# Designing a minibinder for a Neisseria YiiD C-terminal domain-containing protein

The target is a YiiD C-terminal domain-containing protein from Neisseria sp.

Target sequence: MTPQELQHFLHTHIPATAALQLEVTACNGGSVGMNMPHAPNRNHKNTVFGGSISLAATTCGWAAAHLLCPEAQGNIVIQESRFRYLQPALNGLQLTAETPSEEETAAFRTMLAETGKGKISLKVNVFSDGLPVAVMQGRYVALAAKD

Starting minibinder: MSVMSKFKKLFKVARPIVKAYRQGKEISEENKAELRQLVKELKDEGFSVKEIILAVDEEYPDDTAAQFLAVYKNMKKAAQ

The predicted pose of the binder on its target:
Amino acid sequence: MTPQELQHFLHTHIPATAALQLEVTACNGGSVGMNMPHAPNRNHKNTVFGGSISLAATTCGWAAAHLLCPEAQGNIVIQESRFRYLQPALNGLQLTAETPSEEETAAFRTMLAETGKGKISLKVNVFSDGLPVAVMQGRYVALAAKD
Amino acid sequence: MSVMSKFKKLFKVARPIVKAYRQGKEISEENKAELRQLVKELKDEGFSVKEIILAVDEEYPDDTAAQFLAVYKNMKKAAQ
């Protein structure tokens, strides 16, 4: 799947991602990169709104989980996220989902196959102008189709 | 020992096993042996591996159950 194909999929199925103008810049296995522009996501102090940061980071992790486990067919939800906002973002964002180990990926997919529910924890790093502005740890749950 | 007590012991053993696995560290032989015995005892009580894993998942909402399953399968493969 190309970045453009993944971006179109996200914008179509999660319309909020289009509203924030999220762009997919890289997708390689479970490694996902995204950009988010400042303008539609600015707050009253003209920095990037924290709610837009959390939506973008949650989406980035969701996309990574989807690429890691295509057999879940997008039946993936976030169960828990933990955010640390490190400093204000004055310009657009660059987000990266860290690639989990092969062992973590295998555990995720195997639990889905064996029990109908798989879980994985993913980390998303958020930058603006090369500076770290937030970090997200997200726990994603994949569910097998019933019957 | 009751079924409830067996599950409580399983949950107690699952955490340090998964912690060592996540860190790439050796799992103690004592913990491996206890895990094998507890899973066998629960299977003898009529629980499937799926049911055991989902019980671990209910006890620990994080990804402990996924890692626990990975460890269990590795131990079964080694224990031909």

Every structure and binding effect described here is computed, not measured.

## Helices 1 and 4 and their neighbors

Candidate 1 is F7L+K73F, in binder helices 1 and 4. The starting design has no reliable pose, so neither old residue has known contacts. The candidate is a better predicted binder and becomes the parent sequence, the best design so far and the base for further mutations. F73 rests against target E103, A106, A107 and T110, while L7 makes no lasting contact. An aromatic ring plausibly suits these small alanine and threonine side chains, though the paired mutations share the credit.

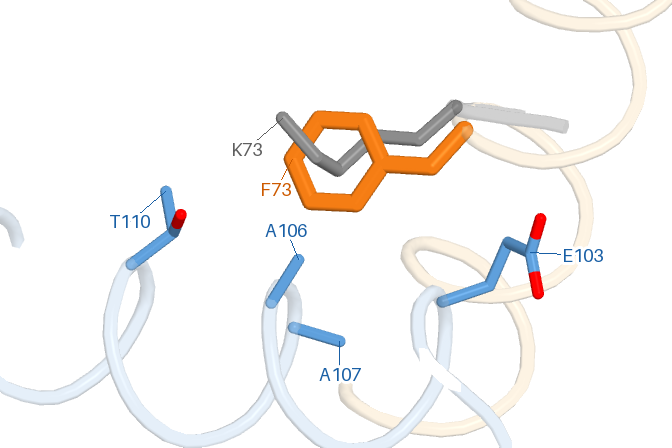
K73F near target E103, A106, A107 and T110, with the old binder laid onto the new pose, the old side chain gray, the new one orange and target residues blue. Throughout, dashed lines are the polar contacts of just the one model drawn; the text follows the consensus of the predictions, so the two can differ.

Candidate 2 is L54N+A66F+F73R. Binder L54, in helix 3, touches target T115, A66 touches K119, and F73 covers the patch around A107. Computed binding goes down sharply, and no dependable pose remains. Lost nonpolar packing or crowding at position 66 could each be responsible.

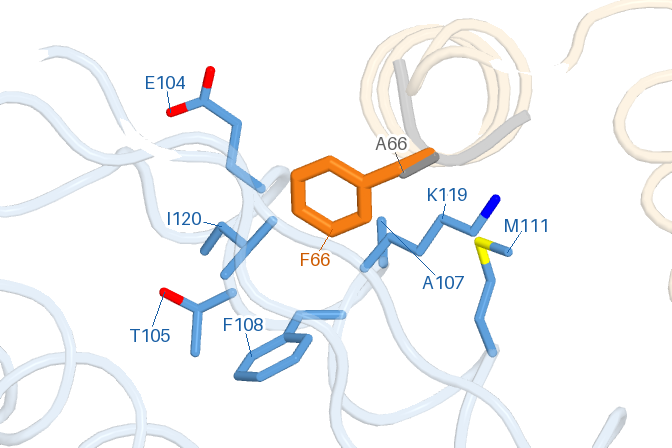
A66F laid onto the earlier pose, near target E104, T105, A107, F108, M111, K119 and I120.

Candidate 3, P16A, replaces a helix 1 proline that has no regular contact with the target. It is expected to enhance affinity and is kept. A16 makes no lasting contact either, so the benefit may be internal: alanine supplies the helical backbone hydrogen bond that proline cannot.

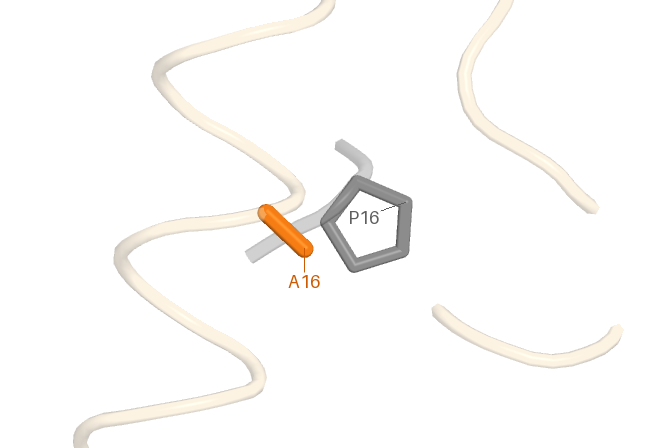
P16A, with no target residue close enough to draw.

Candidate 4 is F68L, at a helix 4 position that also lacks a consistent target contact. It is predicted to strengthen binding greatly and joins the parent sequence. L68 gains no stable partner in this pose, so contacts do not explain the gain. Perhaps the smaller side chain lets the binder's helices settle together better.

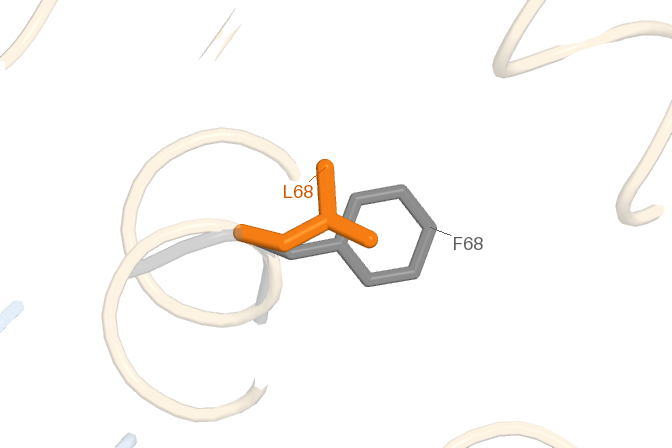
F68L, with no target residue near enough to show.

Candidate 5 combines Y21L+L54E+A70L. Binder Y21 lies against target E104 and hydrogen bonds to it, L54 touches T115, and A70 meets E103 and E104. This is a much poorer predicted binder, with no well-defined pose. It removes a hydrogen-bonding hydroxyl, charges a packing position and adds greasy bulk beside acidic residues, and these effects cannot be separated.

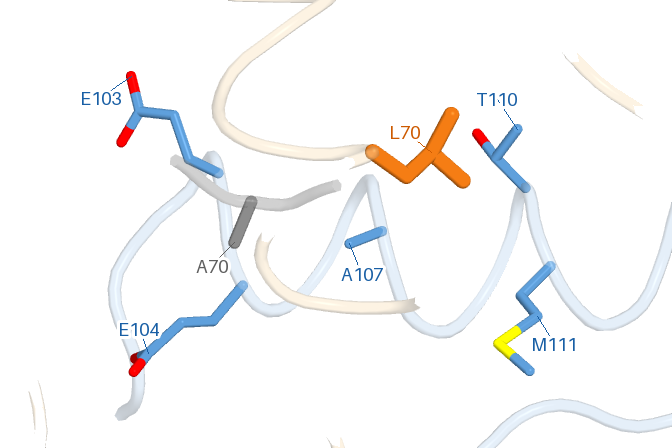
A70L laid onto the earlier pose, near target E103, E104, A107, T110 and M111.

Candidate 6 makes F73R alone, replacing the ring that sits on target E103, A106, A107 and T110. It is predicted to destabilize the complex severely, and the model can no longer place the binder reliably. Arginine could in principle pair with E103, but the patch appears to prefer a nonpolar surface. This mutation alone could account for candidate 2.

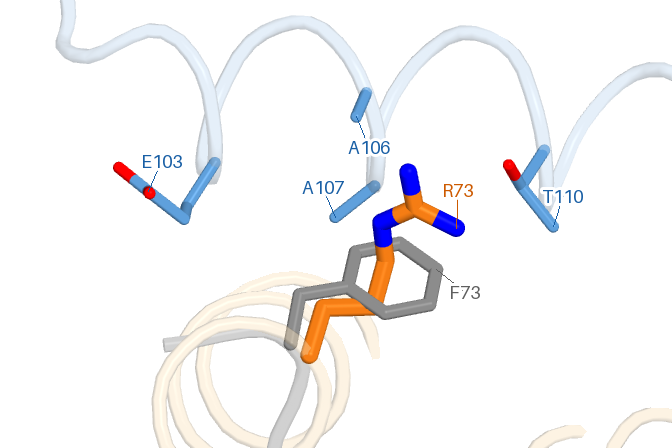
F73R laid onto the earlier pose, near target E103, A106, A107 and T110.

Candidate 7 is L54D+A66S+F73N, at the binder positions touching target T115, K119 and the A107 patch, respectively. It is expected to reduce affinity greatly and yields no trustworthy pose. All the replacements are polar, which fits a need for nonpolar packing without showing which position matters most.

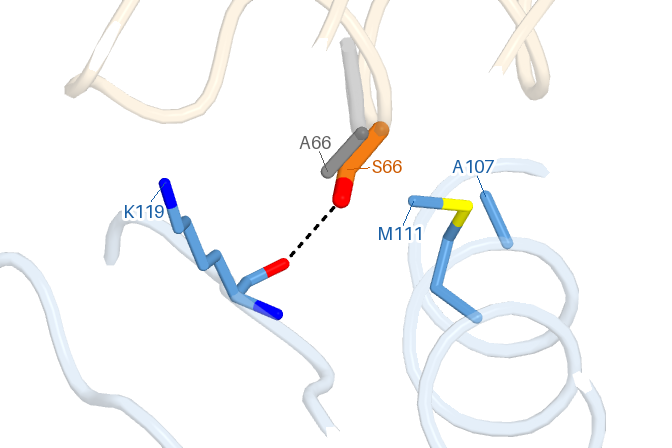
A66S near target A107, M111 and K119.

## The loop, helix 3 and the target's lysines

Candidate 8, D63L, changes the loop before helix 4. Binder D63 touches target K119 and R139, forms a salt bridge with R139, and hydrogen bonds to the side chain and backbone of S121. Computed binding goes up, and the parent sequence takes the leucine.

The pose shifts, leaving L63 with only a backbone hydrogen bond to K119. Binder Y21 lets go of target E104, K50 moves from E114 to T115, L54 meets K117, and D57 gains a salt bridge with K117. The benefit probably comes from this rearrangement, since the leucine side chain finds no partner.

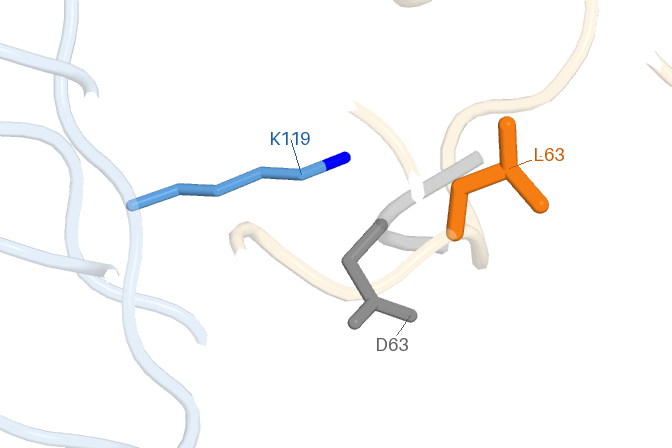
D63L near target K119, with the old binder laid onto the new pose.

Candidate 9 is K50V+Y72V. Binder K50 leans on target T115, while Y72 lies against E114 and T115 and hydrogen bonds to the E114 backbone. The pair is predicted to weaken binding drastically, leaving the pose uncertain. Valine probably lacks the reach of these long side chains and cannot replace the tyrosine hydroxyl, though either mutation might dominate.

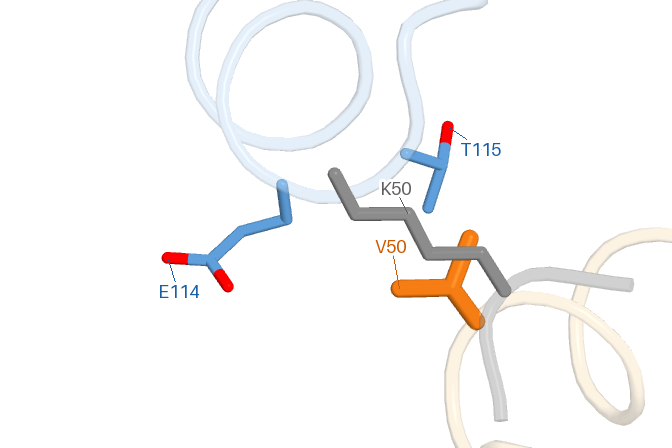
K50V near target E114 and T115.

Candidate 10, E59V, alters a helix 3 residue with no persistent target contact. Computed binding is essentially unchanged, and the mutation is not kept. V59 also stays clear of the target, which probably explains the tolerance.

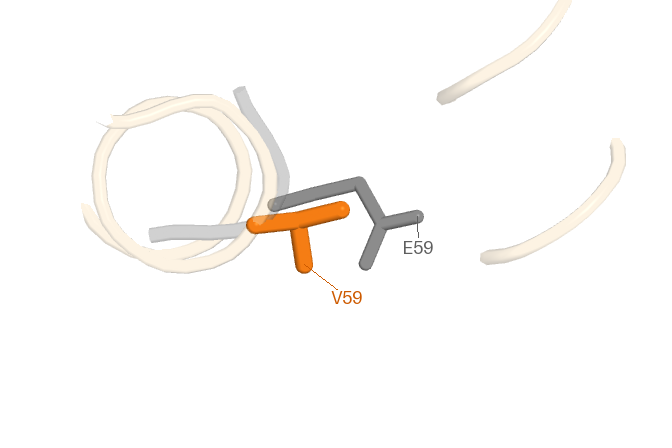
E59V, with no target residue close enough to draw.

Candidate 11 is L54N+D57Y+K76M. Binder L54 rests on target K117, D57 forms salt bridges with K117 and K119, and K76 forms one with E114. The result is a far poorer predicted binder without a settled pose. Losing complementary charges on both helices is a likely cause, but L54N may contribute too.

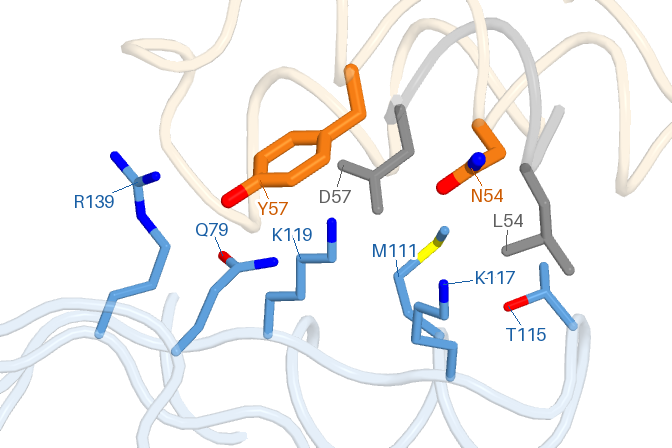
D57Y+L54N near target Q79, M111, T115, K117, K119 and R139.

## Helix 4 and the loop leading into it

Candidate 12, A66W, replaces a binder alanine that only grazes target A107. It is predicted to destabilize the complex greatly, and no reliable pose emerges. A light contact need not mean spare room: tryptophan is probably too bulky to fit beside the target helix.

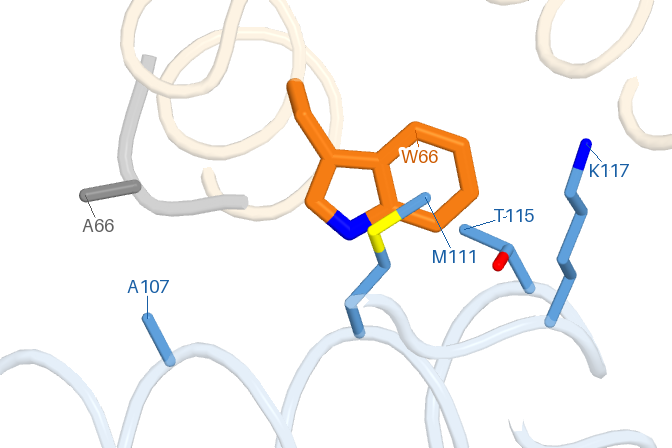
A66W laid onto the earlier pose, near target A107, M111, T115 and K117.

Candidate 13 is A65S, where the binder alanine nestles against target A107 and M111. Predicted affinity stays about the same, so the parent sequence keeps alanine. S65 preserves that packing and adds a hydrogen bond to the K119 backbone, while binder Y72 loses its bond to the E114 backbone. The gain and loss may cancel.

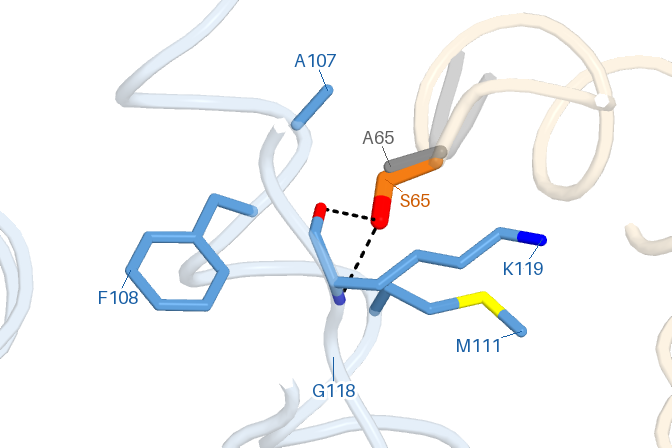
A65S near target A107, F108, M111, G118 and K119.

Candidate 14 combines E59V+L63D+N74E. Binder E59 and N74 have no consistent target partners, and L63 hydrogen bonds through its backbone to K119. The combination is predicted to strengthen binding, and all three mutations are carried forward.

The restored D63 keeps that backbone bond, and V59 and E74 make no lasting contacts, so the contacts offer no explanation. Extra negative charge might suit the target's nearby lysines and arginine, but no single mutation can be credited. Evidently leucine is not needed at position 63 in this background.

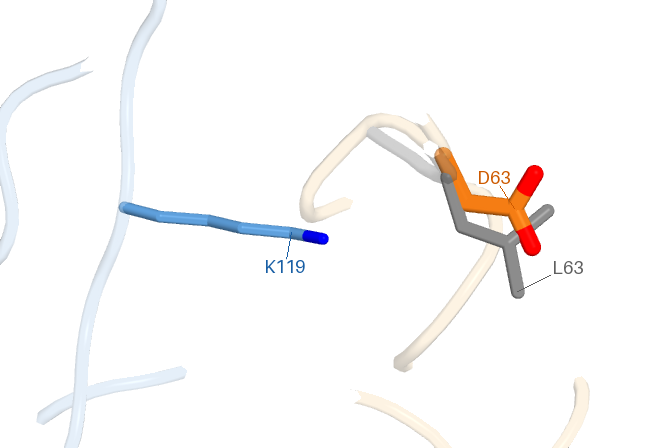
L63D near target K119.

Candidate 15 is D63I, at the loop residue whose backbone bonds to target K119. Computed binding goes down steeply. The backbone bond survives, but binder I53 loses its contact with target T115. Since both leucine and aspartate are accommodated here, the likelier problem is shape: isoleucine branches close to the backbone and may strain the loop.

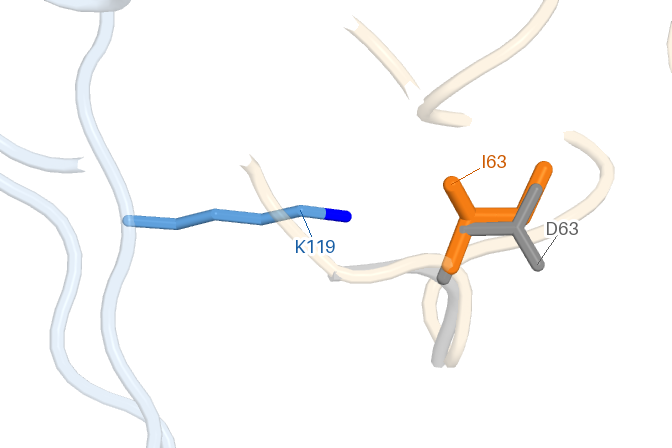
D63I near target K119.

Candidate 16, L69V, shortens a binder side chain that sits against target A107, T110 and M111. It is expected to reduce affinity greatly, and the pose becomes unreliable. Valine is still nonpolar, but it probably falls short of filling this site and is less comfortable in a helix.

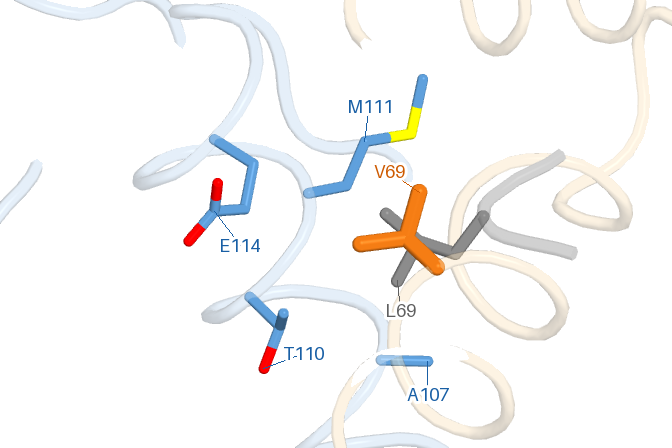
L69V near target A107, T110, M111 and E114.

## What this target wants

The best design is candidate 14, a far better predicted binder than the start, with a confidently modelled interface. It carries F7L+P16A+E59V+F68L+K73F+N74E, with position 63 back at its original aspartate.

Its sequence: MSVMSKLKKLFKVARAIVKAYRQGKEISEENKAELRQLVKELKDEGFSVKEIILAVDEVYPDDTAAQLLAVYFEMKKAAQ

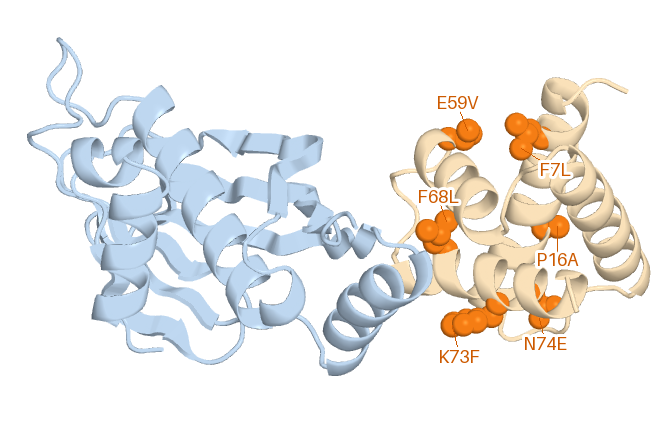
The whole final complex, with the target pale blue, the binder pale orange and side chains that differ from the start as orange spheres.

The predictions favor a closely fitted nonpolar face on binder helix 4, laid against target A107, T110 and M111. That means a small residue at 65, leucine at 69, and leucine at 68, which touches M111 in this design. Farther along, binder Y72 and F73 lie against target E114, with Y72 also hydrogen bonding to it and touching T115. Binder K76 adds a salt bridge to E114.

On helix 3, the modelled interface uses long or nonpolar side chains, with K50 and I53 against target T115 and L54 against K117. Acidic binder residues meet the basic target strands: D57 pairs with K117 and K119, and D62 with R139, although D62 also sits near the like-charged E80. The backbones of binder P61 and D63 hydrogen bond to K119, and that of P61 also to R139. Several of these residues were changed only in groups or not at all, so their individual importance is uncertain.

The predictions argue most directly against tryptophan at 66, valine at 69, isoleucine at 63 and, in the earlier pose, arginine at 73. Combinations that make position 54 polar or remove the salt bridges of D57 and K76 also fare badly. Away from the target, the predictions favor alanine over proline at 16, so the binder's own helices deserve attention too.